# Mutating a minibinder against a NIPSNAP family protein

An arginine on one of the target's helices, surrounded by acidic and aliphatic binder side chains, was the most distinctive residue of the starting interface. The target was a NIPSNAP family containing protein from Streptomycetaceae, possibly a single domain of it, and the binder had 75 residues.

Target sequence: MNADGHVHILDQVTLTNDQVSLWLGQFHDRYLPGALGRGMHLDRVWRSPAGRDATTVHILWTLPGIRAFYAMRGAAGADPSVAAFWAATDGYALDRGRRALQPTIPTPTTAPDAETSPGSSARPTPAASTGANA

Starting binder sequence: MSEDVEELVIILELYMINPEAAEEAFKEFEDSGGKASEDELEEVIKEVLKENPGVSEDDVERFLFRLLALPLDPF

In silico complex, binder last:
């Protein structure tokens, strides 16, 4: 059983170091207002080195449940500014990806292995349900 | 009940038998323009629970999450 019912999304965008500030500005100005309007809550933004010349930006989003997650996917697909933002990002980003996550409670021995088989990242992580990445 | 609602019910029921086949069916559903509003998705979940009394709402939501999570690459 999912303890809080929330769904999380992790975006990861890898950029050359000199593009990080530009990308974050575009994210804030062009993507974030629409994402908030689709029900995505901005939980955390981090960065980490990706070799000497690149940085990965990590963005954790939270949605209140599976129904909101499905509705958000539909709204994003219907909004051409979403596709435009990611196409512009693809013009210079070195890599990107998005992962959907569910909280994992520390007693997983009662959960069937089938629930976790496609989500290898579901091992006890610092996802919102088990602790902060702060 | 709309045709898209009926198809999603079938896909979730298929997930209980053969998850790989359900994943393929769900991809085809979306590729052909299939979708559901939040209200329609609630109808889907209620119908699956009604037709499958040994299954919990948490089970159905877990199956749905797995279907929704696989094709999440941004456009």
């Amino acid at each position: 059983m999912n303890a809080d019912g929330h769904v999380h999304i992790l975006d990861q965008v890898t950029l050359t170091n000199d593009q990080v500030s530009l990308w974050l500005g575009q994210f804030h100005d062009r993507y974030l207002p629409g994402a908030l309007g689709r029900g995505m809550h901005l939980d955390r933004v981090w960065r980490s080195p990706a070799g000497r010349d690149a940085t990965t930006v990590h963005i954790l989003w939270t949605l209140p449940g599976i129904r909101a997650f499905y509705a958000m996917r539909g709204a994003a697909g219907a909004d051409p500014s979403v596709a435009a933002f990611w196409a512009a990002t693809d013009g210079y980003a070195l890599d990107r990806g998005r992962r959907a996550l569910q909280p994992t409670i520390p007693t997983p021995t009662t959960a069937p292995d089938a629930e976790t088989s496609p989500g290898s990242s579901a091992r006890p992580t610092p996802a919102a349900s088990t602790g902060a990445n702060a | 009940m709309s045709e898209d609602v009926e198809e999603l019910v079938i896909i979730l029921e298929l997930y209980m038998i053969n998850p790989e086949a359900a994943e393929e069916a769900f991809k085809e559903f979306e590729d052909s323009g299939g979708k559901a509003s939040e209200d329609e998705l609630e109808e889907v979940i209620k119908e699956v629970l009604k037709e499958n009394p040994g299954v919990s709402e948490d089970d159905v939501e877990r199956f749905l999450f797995r279907l929704l999570a696989l094709p999440l690459d941004p456009f």

That arginine, target Arg67, lay beside the target's hydrophobic Ile66, Phe69 and Tyr70. All structures and binding outcomes here were computed, not measured. Each variant was made from and compared with the template, the best design up to that point.

## 1. Binder positions 36 and 42

The Ala36 to Val, Glu42 to Asp variant was predicted to enhance affinity and became the template. Loop residue Val36 kept alanine's packing and backbone hydrogen bond with target Tyr70. Asp42 retained the salt bridge to target Arg67 without glutamate's packing, and binder Leu68 gained a backbone hydrogen bond to target Arg73. Neither mutation could be credited alone.

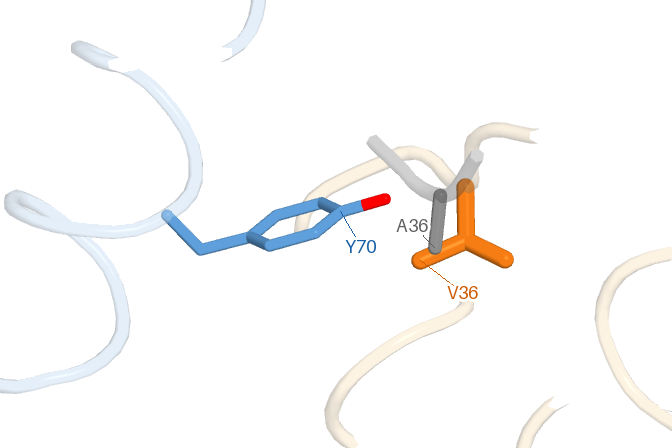
Ala36 to Val beside target Tyr70, with the old side chain gray, the new one orange and target residues blue. Each close-up shows one of several predicted models, with close polar atoms joined by dashes; a bond that most other predictions lack is treated as absent in the text.

## 2. Binder position 65

Phe65 to Met was modelled as affinity-lowering and was discarded. From the fourth helix, methionine still reached target Val7, Ile66, Phe69, Ala100 and Gln102 but lost Leu101, while binder Pro74 left target Trp86. A flexible, unbranched chain may have filled this hydrophobic patch less well.

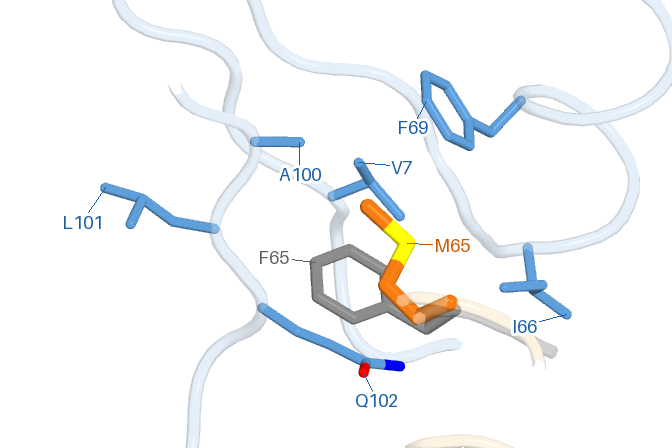
Phe65 to Met among target Val7, Ile66, Phe69, Ala100, Leu101 and Gln102.

## 3. Binder position 75

Phe75 to Ser was a predicted gain for binding and was carried forward. The terminal phenylalanine had packed against target Ile9, Phe69, Met72, Arg73 and Arg98, with backbone hydrogen bonds to target Tyr31 and Arg38. Serine made no lasting contact, and the pose shifted. These losses did not explain the gain.

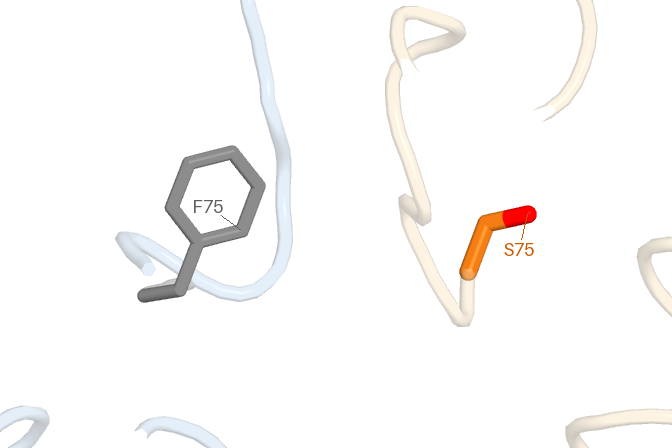
Phe75 to Ser, with the old binder laid onto the new pose and no target residue close enough to draw.

## 4. Binder position 61

Glu61 to Trp greatly impaired predicted binding and was rejected. Tryptophan kept glutamate's contact with target Ile66 and added Arg67, but the pose moved and binder Leu68 lost target Ile66. The bulky ring may have displaced the fourth helix.

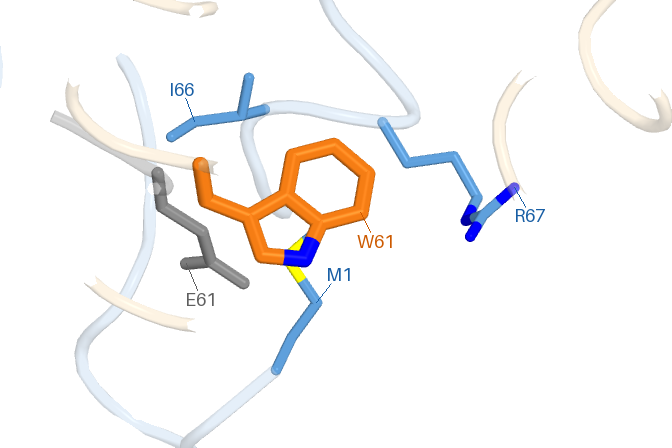
Glu61 to Trp near target Met1, Ile66 and Arg67.

## 5. Binder positions 72 and 73

The predicted effect of Leu72 to Phe with Asp73 to Gln was stronger binding, and both entered the template. Leu72, in the C-terminal loop, had only grazed target Arg73, whereas phenylalanine settled against target Ile9, Phe69, Arg98, Arg99 and Ala100. Neither Asp73 nor Gln73 made a stable contact, so burial of the ring was a plausible, though not isolated, cause.

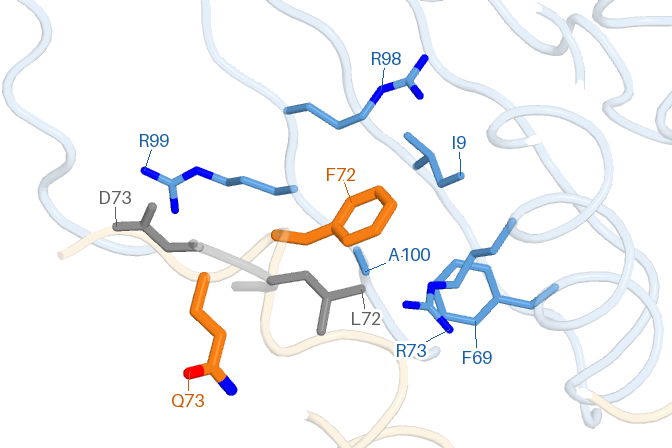
Leu72 to Phe and Asp73 to Gln near target Ile9, Phe69, Arg73, Arg98, Arg99 and Ala100, with the old binder laid onto the new pose.

## 6. Binder position 8

On this prediction, Leu8 to Phe made binding stronger, and it was retained. Leucine in the first helix had not engaged the target, while phenylalanine reached target Tyr70, perhaps adding useful aromatic packing.

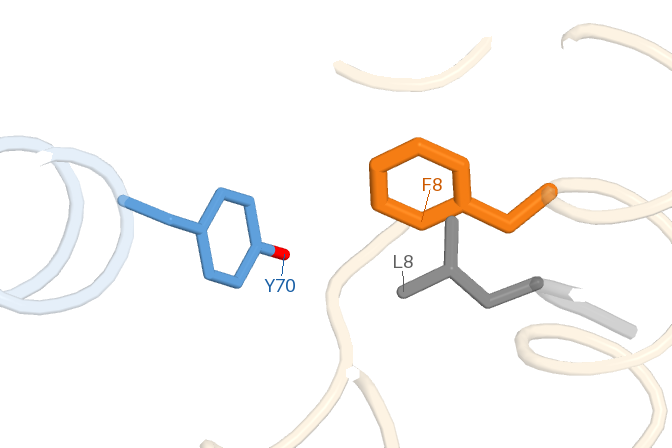
Leu8 to Phe beside target Tyr70.

## 7. Binder positions 65, 71, 73 and 74

Phe65 to Leu, Pro71 to Asn, Gln73 to Leu and Pro74 to Asn together enhanced computed affinity and formed the next template. Leu65 gave up target Val7 and Leu101, but the binder's tail engaged more closely. Asn71 made a backbone hydrogen bond to target Arg73, which proline had merely brushed. Leu73 lay along target Arg96, Gly97 and Arg98, and Asn74 exchanged target Arg99 for packing on Trp86 and a hydrogen bond to Arg96.

Binder Leu73 and Phe72 also gained backbone hydrogen bonds to target Arg96 and Arg98, respectively. Removing the prolines may have freed the tail to follow this strand, although no mutation was tested alone.

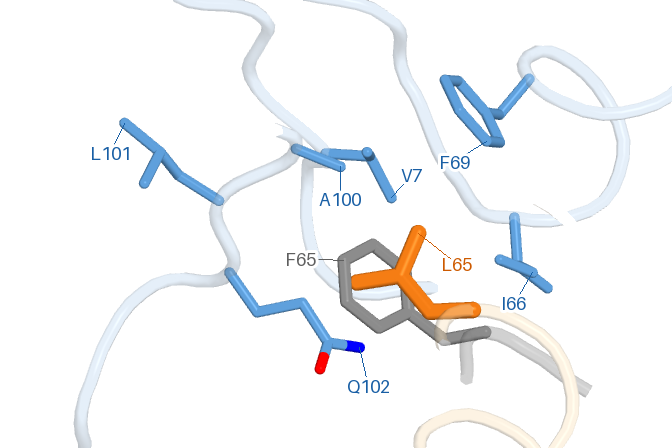
Phe65 to Leu among target Val7, Ile66, Phe69, Ala100, Leu101 and Gln102.

## 8. Binder position 57

Glu57 to Arg was modelled as affinity-preserving and was not adopted. Glutamate in the fourth helix had paired with target Arg67 while lying near the like-charged target Asp4; arginine did neither. Binder Glu61 also lost its salt bridge, but binder Glu38 and Asp39 took up target Arg67, possibly compensating.

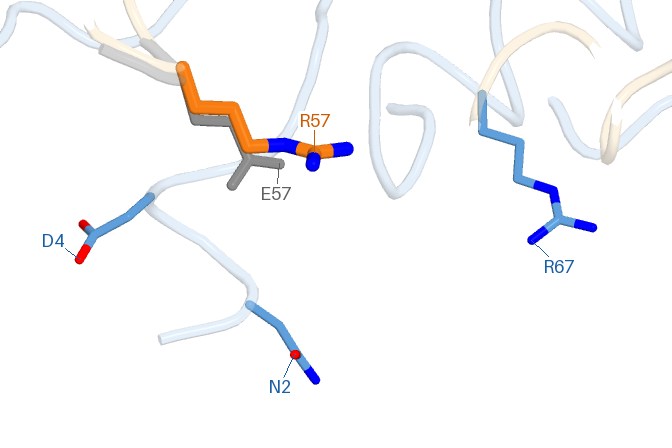
Glu57 to Arg near target Asn2, Asp4 and Arg67.

## 9. Binder position 69

Ala69 to Leu was a predicted loss for binding and was dropped. Alanine in the fourth helix had lightly touched target Phe69 and Ala100. Leucine packed against Ala100, but binder Leu65 lost that contact and binder Phe8 left target Tyr70, suggesting that the larger side chain crowded the interface.

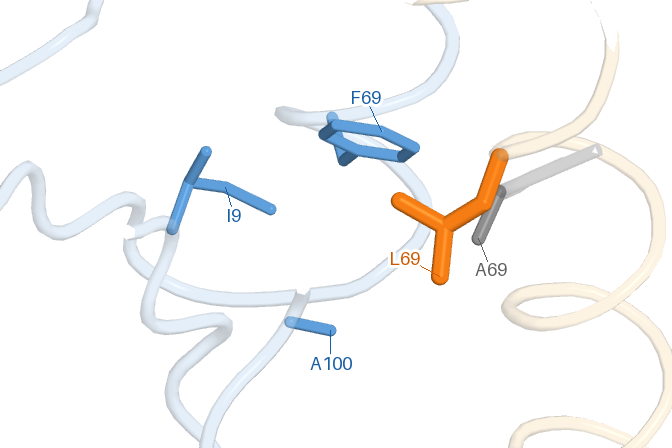
Ala69 to Leu near target Ile9, Phe69 and Ala100.

## 10. Binder positions 45 and 61

Ile45 to Ala with Glu61 to Gln did not move predicted binding, so the template stood. Ala45, in the third helix, lost marginal contacts with target Ile66 and Arg67. Gln61 kept target Ile66 and added Met1, while shedding the salt bridge to target Arg67 and the like-charge approach to Asp4. Binder Glu38 and Asp39 again paired with the arginine, suggesting that its acidic partners were interchangeable.

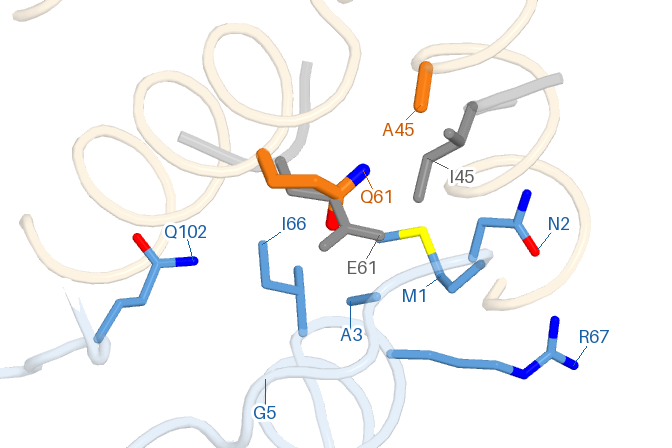
Glu61 to Gln and Ile45 to Ala near target Met1, Ile66, Arg67 and Gln102.

## 11. Binder positions 68 and 75

The computed effect of Leu68 to Gln with Ser75 to Arg was much weaker binding, and neither was kept. Gln68 hydrogen-bonded to the backbone of target Tyr70 but lost Ile66, placing an amide in a hydrophobic patch. Ser75 had by now come to rest on target Met72; arginine instead met target Ala76 and the like-charged Arg73. Binder Asn71 lost its hydrogen bond to that arginine. Either mutation could have been responsible.

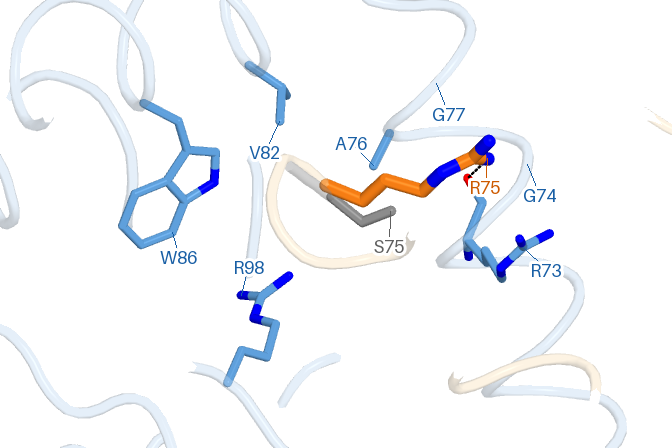
Ser75 to Arg near target Arg73, Ala76, Val82, Trp86 and Arg98.

## 12. Binder position 8

On this prediction, Phe8 to Met left binding about the same, and phenylalanine stayed. Methionine lost the contact with target Tyr70, which therefore appeared dispensable. Contacts alone did not explain why methionine matched phenylalanine when leucine, in an earlier template, had not.

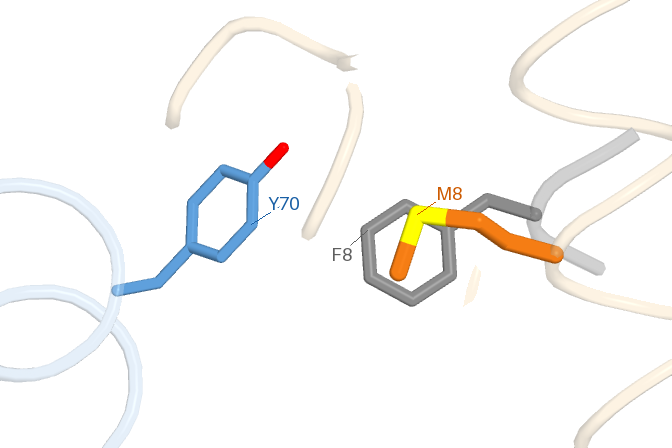
Phe8 to Met beside target Tyr70.

## 13. Binder positions 8, 30, 42 and 72

The variant combining Phe8 to Val, Glu30 to Gln, Asp42 to Glu and Phe72 to Leu sharply reduced modelled affinity and was rejected. Val8 lost target Tyr70, while Gln30 and Glu42 lost the salt bridges to target Arg73 and Arg67, respectively. Leu72 stayed in the pocket but lacked phenylalanine's packing on target Arg73 and backbone hydrogen bond to Arg98. The cost could not be apportioned.

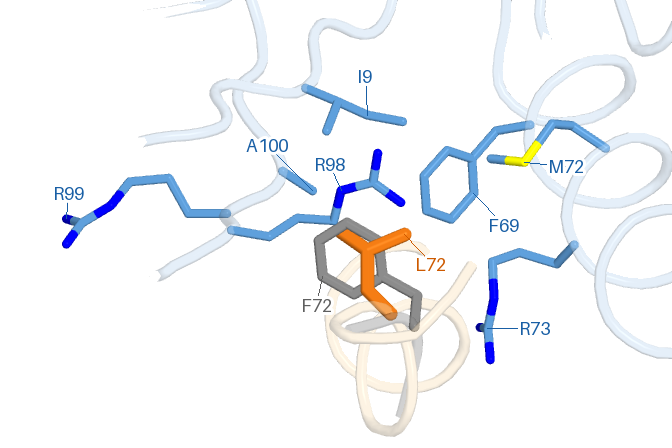
Phe72 to Leu among target Ile9, Phe69, Met72, Arg73, Arg98, Arg99 and Ala100.

## 14. Binder position 41

Leu41 to Met was computed to preserve affinity and was not carried forward. This third-helix residue kept target Tyr70 but lost Arg67, suggesting that packing against the arginine mattered little here.

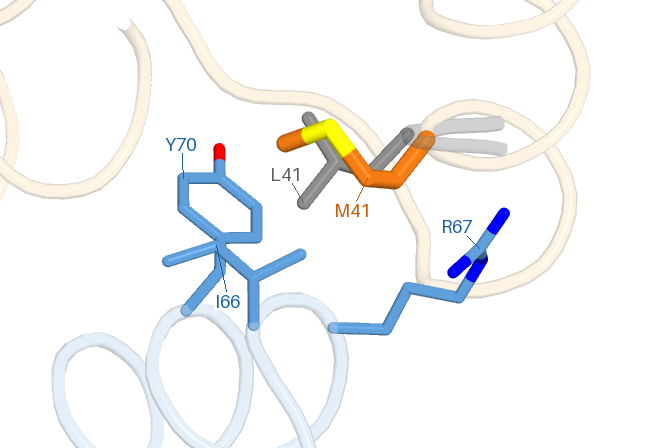
Leu41 to Met near target Ile66, Arg67 and Tyr70.

## 15. Binder positions 26 and 71

Phe26 to Arg with Asn71 to Glu was a large predicted loss for binding and was discarded. Phe26, in the second helix, had skimmed target Arg73, whereas arginine made no persistent contact. Despite its complementary charge, Glu71 lost asparagine's backbone hydrogen bond to target Arg73, and binder Leu68 stopped packing there. Either mutation may have disturbed the binder's local structure.

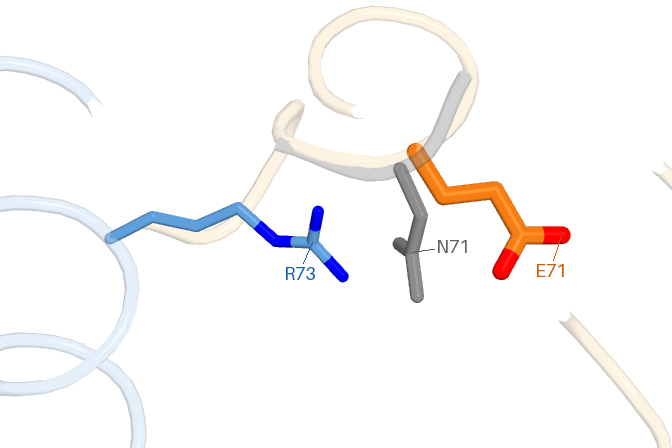
Asn71 to Glu beside target Arg73.

## 16. Binder positions 64 and 72

Leu64 to Tyr with Phe72 to Tyr severely impaired predicted binding, and the template was unchanged. Tyr64, like leucine, packed on target Ile66. Tyr72 traded packing on target Ala100 for hydrogen bonds to the backbone of Arg99 and Ala100, while binder Glu57 and Glu61 lost their salt bridges to target Arg67. Bulk at 64 or a buried hydroxyl at 72 may have outweighed the new bonds.

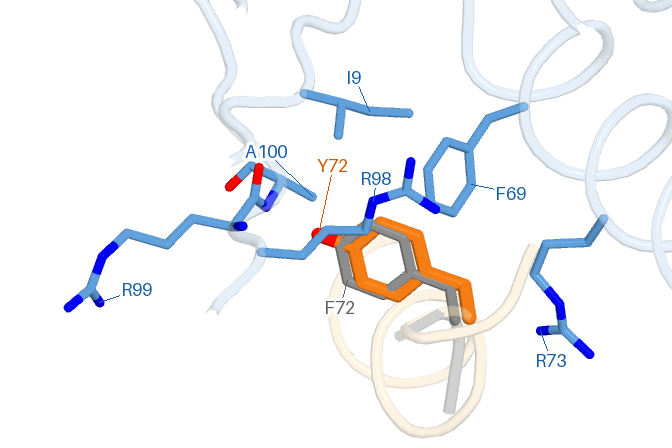
Phe72 to Tyr among target Ile9, Phe69, Arg73, Arg98, Arg99 and Ala100.

## 17. Binder positions 65 and 73

With Leu65 to Phe and Leu73 to Tyr, binding was predicted to be neither stronger nor weaker, and both leucines stayed. Phe65 regained target Val7 and Leu101, and Tyr73 kept the strand contacts while adding a hydrogen bond to the backbone of target Arg96. Since leucine covered less than methionine had at 65, side-chain shape probably mattered more there than reach.

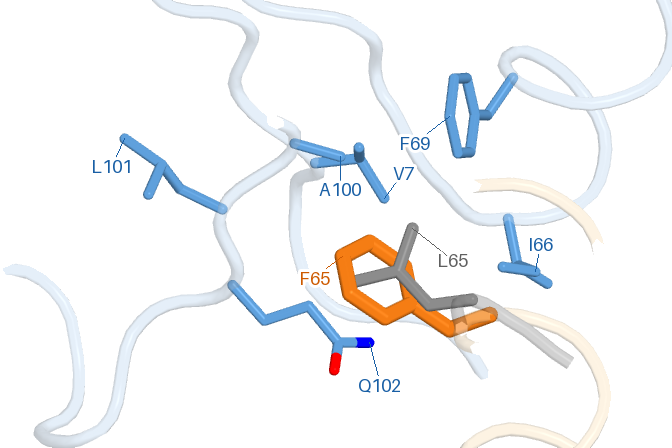
Leu65 to Phe among target Val7, Ile66, Phe69, Ala100, Leu101 and Gln102.

## 18. Binder positions 42 and 62

On this prediction, Asp42 to Glu with Arg62 to Asp made binding no different, and neither was adopted. Glu42 preserved the packing and salt bridge with target Arg67, and fourth-helix residue 62 hardly touched target Gln102 with either charge.

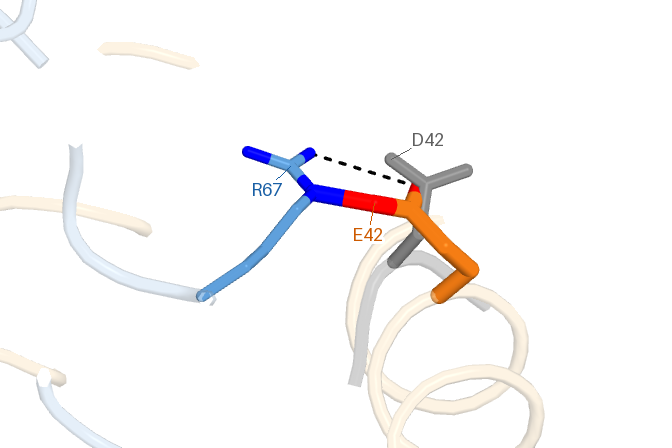
Asp42 to Glu beside target Arg67.

## What the predictions favored

The best design was variant 7, which had a confidently modelled interface and was predicted to bind far better than the start.

Final binder sequence: MSEDVEEFVIILELYMINPEAAEEAFKEFEDSGGKVSEDELDEVIKEVLKENPGVSEDDVERFLLRLLALNFLNS

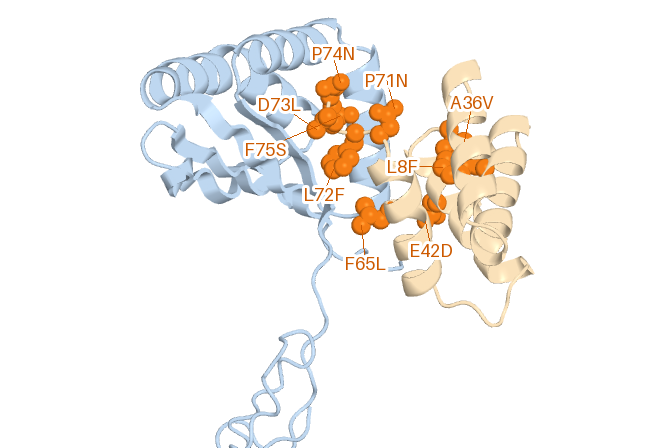
The final complex, with the target pale blue, the binder pale orange and side chains that differ from the start as orange spheres.

The predictions favored a hydrophobic fourth helix against target Ile66, Phe69 and Tyr70, with leucine at binder positions 64 and 68, leucine or phenylalanine at 65, and a small residue at 69. In the tail, they favored Phe72 in the pocket by target Ile9 and Phe69, Asn71 at target Arg73, leucine or tyrosine at 73 along the target's Arg96 to Arg98 strand, Asn74 by target Trp86, and a small Ser75.

Target Arg67 appeared to want nearby carboxylates, such as aspartate or glutamate at binder position 42, but tolerated a change of partners. The binder's Glu30 paired with target Arg73, and its Val36 and Leu41 covered target Tyr70, with Phe8 a replaceable addition.

The predictions disfavored Trp61, Met65 and Leu69 in the binder. Variants that put polar groups at 68 or 72, or new charges at 26, 71 or 75, also fared poorly, although those mutations were only tested in combination.